The target is an EF-hand domain-containing protein from Perkinsus olseni.

Target sequence: MVQPSAAASKTDQPAAPPGPRKVTSVELEGLRRVFDWIDTKKDGVLDFEEVLSAFYRVGYRPSKADVEQYIWEVDDDLDGTVSWDELLVMYQRCILDKTGLEPRGLFTLIEFLL

Starting binder sequence: QPSEEMKREHLEGAKRLKARLWAKLYDIPKSLYPKYRRQMRAFVERLMARPELTEAQQQARGRQWVADFIAAQ

Predicted starting complex, target first:
């Protein structure tokens, strides 16, 4: 089973952080699989019910407010859903994030399912 | 139609406000990021319920909200 490569650099690595790291084709295949697994309505977006259900299916019980917050934090269109493009943007931001600025609620679920 | 255009402009203003408030996290201690993001969501959603606000009014309220958040810490 292919795991994503380490998401964050360790401080003991030589040299400055790499330039723009691209999502690999293996990562894209995994992300598509995870997205489709969560998108049970098959409407091309992840809504509140689908995300909450995905957490439940892996044995985690976040509050409704937490799931609403996780979605809101990556919802650039403010439409209450996570599109494929928003998922990719969120993933890229999190794997490049060295400051702890990016929210990781949804990312943690996605990464677990990869 | 004017009402649909006003809704579209209001939504675009909210998206820009969210992006600006998100950028202000660089001025916030990391330990406060979860609190700031939760309160930011509540604030933006309250502004979205006020379609009569112009983008200038949204931005001004946003600047005040950030200042109030920082002062309360």
């Amino acid at each position: 089973m292919v795991q994503p490569s380490a998401a964050a650099s360790k401080t003991d690595q030589p040299a400055a952080p790499p330039g723009p790291r691209k999502v690999t084709s293996v990562e894209l295949e995994g992300l598509r699989r995870v997205f489709d697994w969560i998108d049970t309505k098959k409407d091309g977006v992840l809504d509140f019910e689908e995300v909450l259900s995905a957490f439940y299916r892996v044995g985690y019980r976040p509050s409704k407010a937490d799931v609403e917050q996780y979605i809101w934090e990556v919802d650039d269109d403010l439409d209450g859903t996570v599109s494929w493009d928003e998922l990719l943007v969120m993933y890229q931001r999190c794997i490049l994030d060295k400051t702890g600025l990016e929210p990781r609620g949804l990312f943690t679920l996605i990464e677990f399912l990869l | 139609q004017p009402s649909e255009e006003m809704k579209r402009e209001h939504l675009e203003g909210a998206k820009r406000l969210k992006a600006r408030l998100w950028a202000k996290l660089y001025d916030i201690p990391k330990s406060l990021y979860p609190k700031y993001r939760r309160q930011m969501r509540a604030f933006v959603e309250r502004l979205m319920a006020r379609p009569e606000l112009t983008e200038a009014q949204q931005q001004a309220r946003g600047r005040q909200w950030v200042a109030d958040f920082i002062a309360a810490q």

All structures and binding effects described here are computed predictions, not measurements.

## Mutant 1: positions 45 and 48

With Glu45 to Asp and Met48 to Phe, both in helix 2, the binder is predicted to perform far worse than the starting design, our first reference. Asp45 gains a hydrogen bond to target Trp72, which Glu45 only grazes. However, Phe48 hardly reaches target Leu78, where Met48 packs, and binder Lys15 also loses contact with that leucine. A rigid ring may fit there less well than flexible methionine, though either substitution could be responsible.

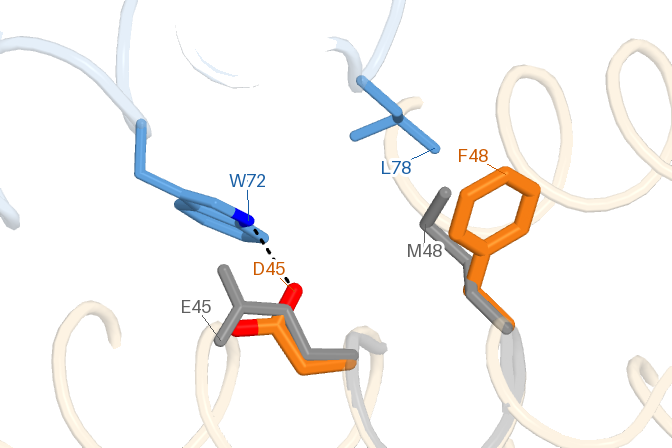
Glu45 to Asp and Met48 to Phe near target Trp72 and Leu78, with the old binder overlaid on the new pose, old side chains gray, new ones orange and target residues blue. Only one of the repeated predictions is pictured each time, with dashes for its possible hydrogen bonds; the text goes by what most predictions agree on, which may be fewer bonds.

## Mutant 2: positions 30 and 41

With Lys30 to Pro and Arg41 to Met, predicted engagement of the target wanes sharply. In the reference, binder Lys30 hydrogen-bonds to the backbone of target Thr99, while Arg41 lies against target Glu68, Gln69 and Trp72 and forms a salt bridge with Glu68. Neither replacement can donate a side-chain hydrogen bond or pair with an acid. The mutant has no reliable pose, so its contacts cannot be read.

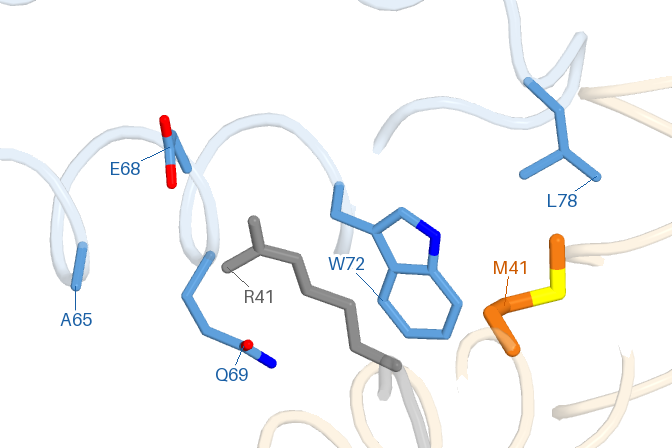
Arg41 to Met, overlaid on the reference pose near target Glu68, Gln69 and Trp72.

## Mutant 3: position 15

The binder is altered by Lys15 to His, in helix 1, and its predicted grip loosens greatly. Lys15 rests against target Asp77 and Leu78 and forms a salt bridge with Asp77. Histidine is shorter and mostly uncharged, so it probably cannot serve this acidic loop as well. No dependable pose emerges.

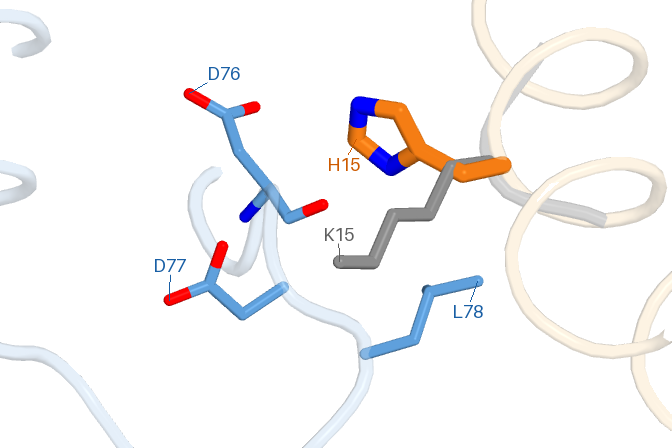
Lys15 to His, overlaid on the reference pose near target Asp77 and Leu78.

## Mutant 4: position 19

After Ala19 to Lys, in helix 1, the binder is expected to hold the target more tightly than the reference does. Neither residue makes a lasting target contact, so contacts do not explain the gain. Extra positive charge might complement the acidic site from a distance. This mutant becomes the reference.

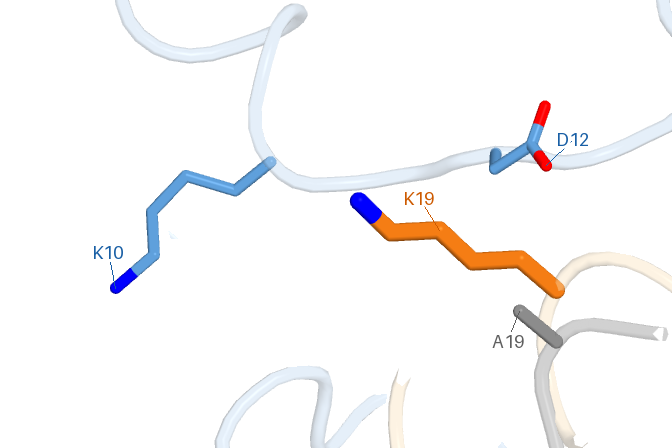
Ala19 to Lys, with target Lys10 and Asp12.

## Mutant 5: position 41

Arg41 to Met, now on its own, is predicted to impair binding severely. Methionine still packs against target Glu68, Gln69 and Trp72, but the salt bridge is gone. Binder Glu45 gains a hydrogen bond to Trp72, while binder Lys18, Arg37 and Arg38 lose packing against target Leu78, Glu73 and Gln69, respectively. Filling the space is apparently not enough without arginine's charged tip.

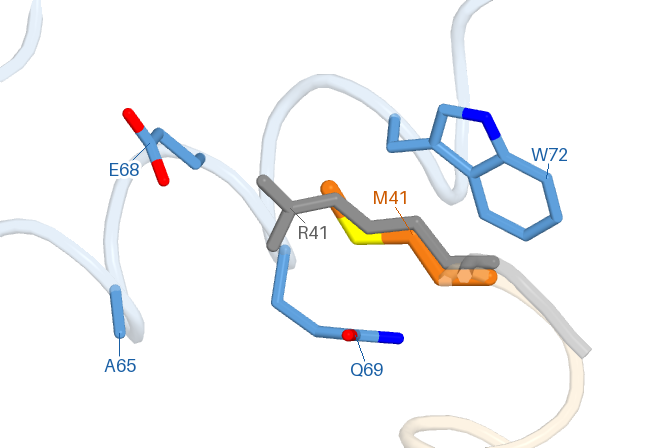
Arg41 to Met, with target Glu68, Gln69 and Trp72.

## Mutant 6: positions 15 and 30

Relative to the reference, Lys15 to Arg with Lys30 to Pro greatly weakens the predicted association. The binder's lysines contact target Asp77 and Leu78 and the Thr99 backbone, respectively, and the mutant finds no convincing pose. Arginine keeps the charge but has a bulkier tip; proline removes a hydrogen-bond donor and constrains helix 2. Their effects cannot be separated.

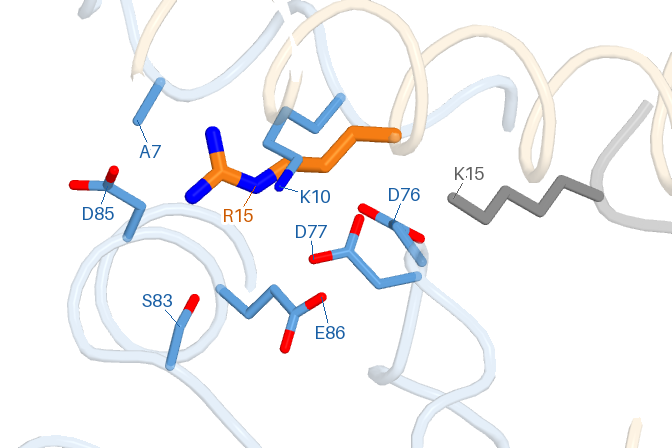
Lys15 to Arg, overlaid on the reference pose near target Asp76 and Asp77.

## Mutant 7: positions 18 and 30

The mutant carrying Lys18 to Thr and Lys30 to Tyr performs far worse than the reference in the prediction, and its placement is uncertain. Lys18, in helix 1, hydrogen-bonds to the backbone of target Trp72 and Asp75 and leans on Trp72 and Leu78. Threonine is probably too short for that job, and tyrosine may not reproduce Lys30's bond to target Thr99.

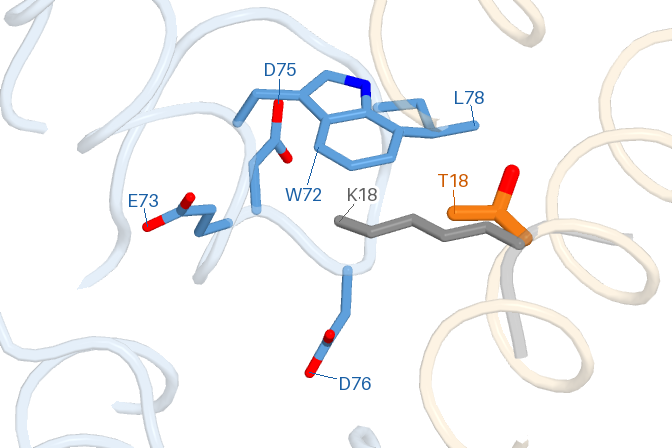
Lys18 to Thr, overlaid on the reference pose near target Trp72, Asp75 and Leu78.

## Mutant 8: position 54

With Thr54 to Ser, computed engagement of the target persists essentially unchanged. Neither residue at this binder loop position keeps contact with the target, so losing a methyl group plausibly matters little. The reference retains Thr54.

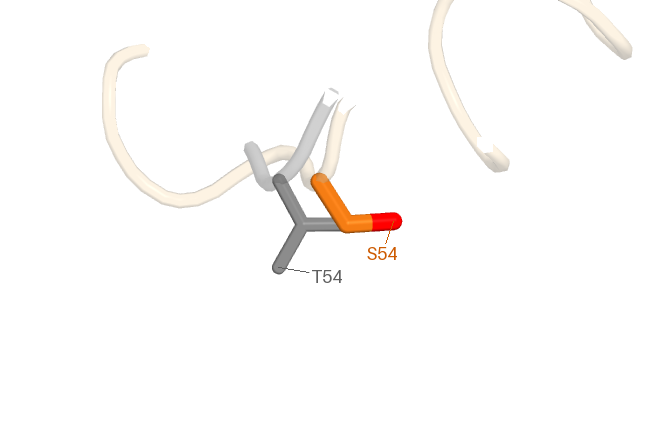
Thr54 to Ser, with no target residue close enough to draw.

## Mutant 9: positions 26 and 33

The binder is altered by Tyr26 to Arg in helix 1 and Tyr33 to Ser in helix 2, and its modelled grip tightens. Arg26, like the tyrosine it replaces, only brushes target Leu101. Ser33 gives up Tyr33's packing on that leucine, and binder Arg37 and Arg38 lose packing against target Pro103 and Gln69, respectively. These losses do not explain the gain, and neither substitution can be credited alone. Both enter the new reference.

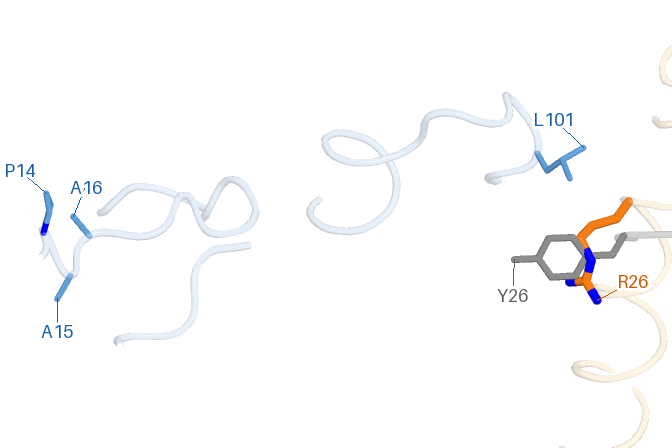
Tyr26 to Arg, with target Pro14, Ala15, Ala16 and Leu101.

## Mutant 10: positions 11 and 37

After Leu11 to Val and Arg37 to Gln, the binder is expected to hold on far more loosely, with no trustworthy pose. Leu11, in helix 1, packs against target Leu78. Arg37, in helix 2, forms a salt bridge with target Glu73, hydrogen-bonds to the Leu101 backbone and packs against both residues. Both replacements are shorter and glutamine is neutral, so lost reach or charge could be responsible.

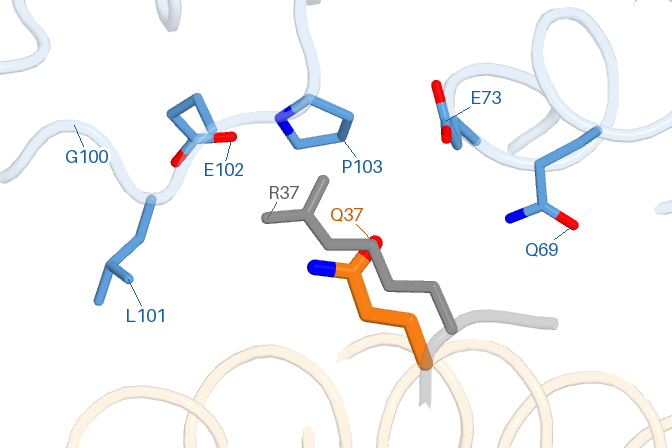
Arg37 to Gln, with target Gln69, Glu73, Leu101 and Pro103.

## Mutant 11: positions 25 and 30

Leu25 to Gly with Lys30 to Pro is predicted to impair binding heavily, leaving the pose unresolved. Leu25 makes only a glancing contact with target Leu101, but glycine could destabilize helix 1. Proline again cannot supply lysine's bond to target Thr99. Every mutant with Pro30 fares badly, though each carries another substitution.

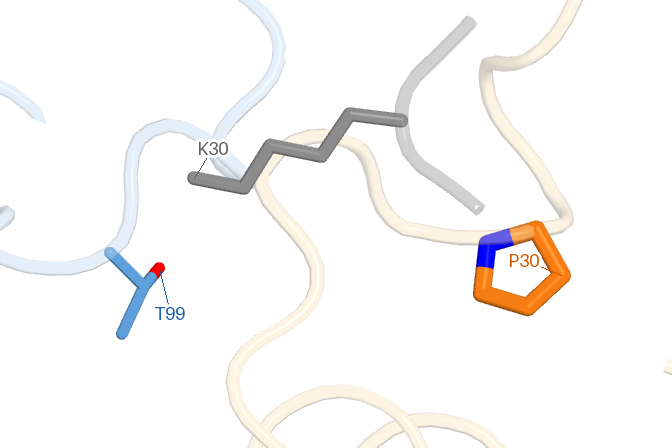
Lys30 to Pro, overlaid on the reference pose near target Thr99.

## Mutant 12: positions 15 and 37

Relative to the reference, Lys15 to Asp with Arg37 to Tyr weakens the computed association drastically. The original residues form salt bridges with target Asp77 and Glu73, respectively. No credible pose is found, but aspartate would place like charges together, and tyrosine offers no positive charge. Either could account for the loss.

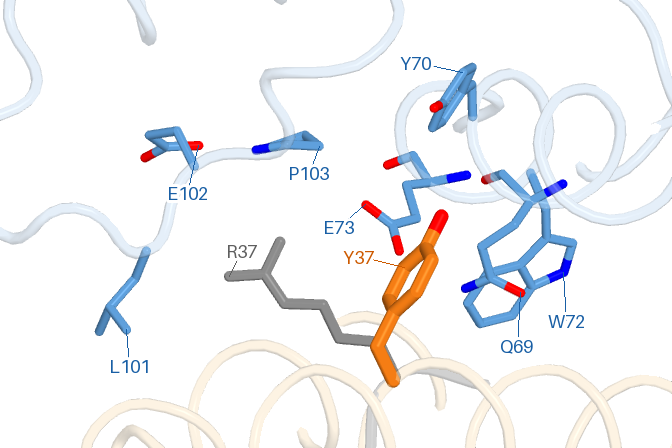
Arg37 to Tyr, overlaid on the reference pose near target Gln69, Glu73 and Leu101.

## Mutant 13: position 41

The Arg41 to Asn mutant is predicted to perform far worse than the reference and has no well-defined pose. Asparagine is polar, but short and neutral. It probably loses both the salt bridge to target Glu68 and the packing along Gln69 and Trp72 that even methionine preserves.

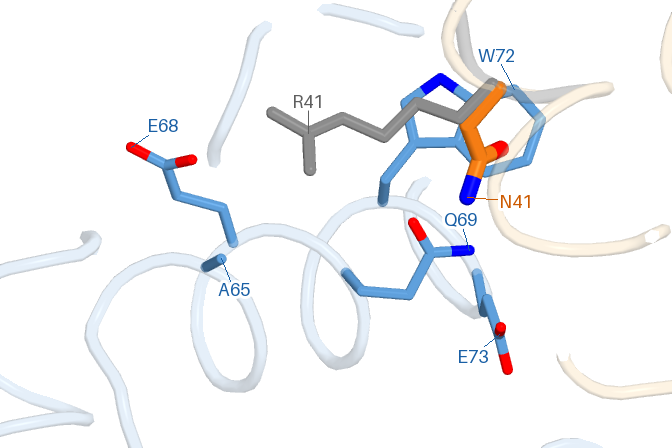
Arg41 to Asn, overlaid on the reference pose near target Glu68, Gln69 and Trp72.

## Mutant 14: position 45

With Glu45 to Ala, predicted engagement falls steeply. A marginal contact with target Trp72 disappears, and binder Arg41 gains a hydrogen bond to target Gln69, which hardly explains so large a loss. That bond also appears in the Asp45 mutant, so perhaps full-length glutamate helps position Arg41, one helical turn away.

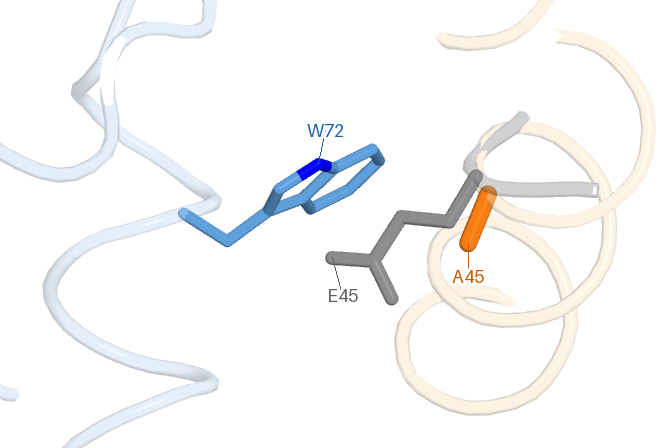
Glu45 to Ala, with target Trp72.

## Mutant 15: position 26

The binder is altered by Arg26 to Glu, and its predicted grip stays about the same. Glutamate packs against target Leu101, which arginine only skims. Tolerance of a charge reversal suggests that positive charge here is not what helps mutant 9. The reference keeps Arg26.

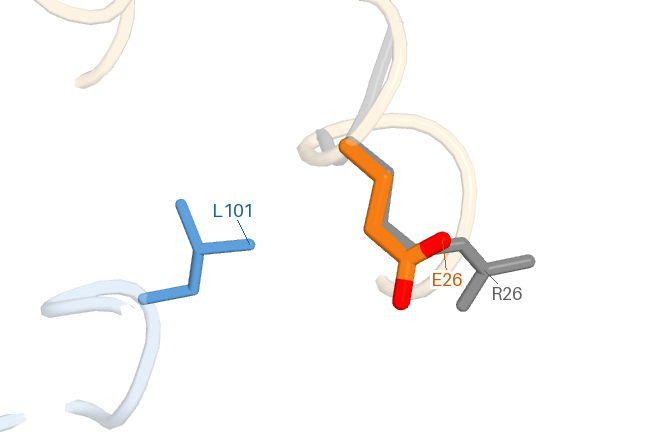
Arg26 to Glu, with target Leu101.

## Mutant 16: positions 25 and 41

After Leu25 to Phe and Arg41 to Lys, the binder is expected to hold on more loosely than the reference. Phe25 and binder Lys30 now pack against target Leu101, and binder Arg37 reaches target Pro103 but loses its hydrogen bond to the Leu101 backbone. Lys41 keeps arginine's packing without the salt bridge to target Glu68. This suggests that arginine's reach and shape matter alongside charge, although Phe25 may contribute to the loss.

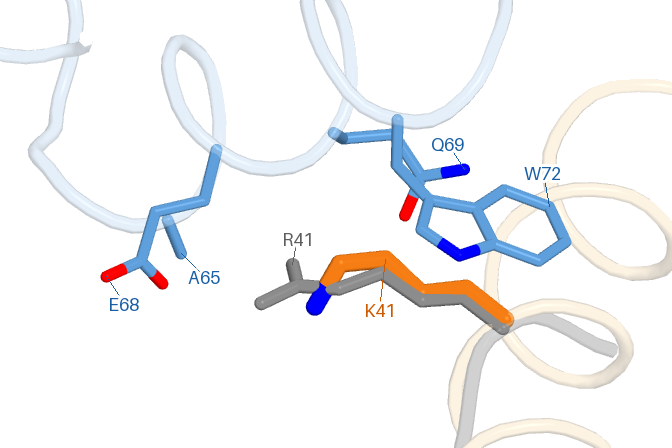
Arg41 to Lys, with target Glu68, Gln69 and Trp72.

## What this target wants

The best design overall is mutant 9, carrying Ala19 to Lys, Tyr26 to Arg and Tyr33 to Ser. It has a confidently modelled interface and is predicted to bind better than the starting design.

Final sequence: QPSEEMKREHLEGAKRLKKRLWAKLRDIPKSLSPKYRRQMRAFVERLMARPELTEAQQQARGRQWVADFIAAQ

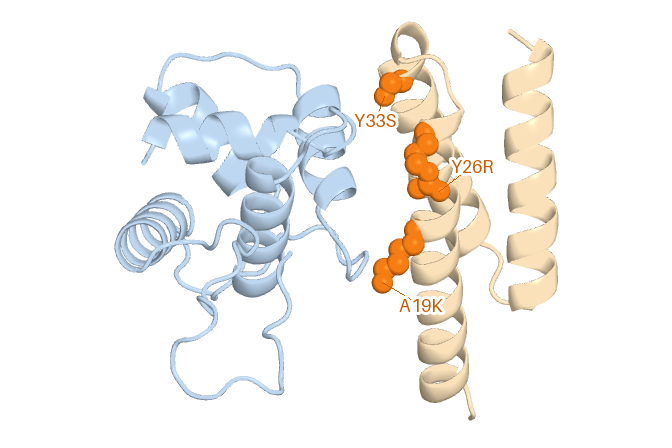
The final complex, with the target pale blue, the binder pale orange and side chains that differ from the start as orange spheres.

The predictions favor long, positively charged binder side chains facing the target's acids and backbone: Arg41 at Glu68, Lys15 at Asp77, Arg37 at Glu73 and Leu101, Lys18 at Trp72 and Asp75, and Lys30 at Thr99. The evidence is firmest for Arg41 and Lys15, as the others are changed only in pairs. Binder Glu45 is also worth keeping, despite its slight contact.

Hydrophobic binder residues complete the modelled interface: Leu11 and Met48 against target Leu78, Met40 and Val44 against Trp72, and Trp22 against Glu73 and Pro103. Those last three binder positions are untested. Positions 19, 26, 33 and 54 tolerate change.

The predictions argue against shortening or neutralizing the basic interface residues and, less directly, against proline at position 30. They also warn against simply adding packing, since extra contact with target Leu101 brings no predicted gain.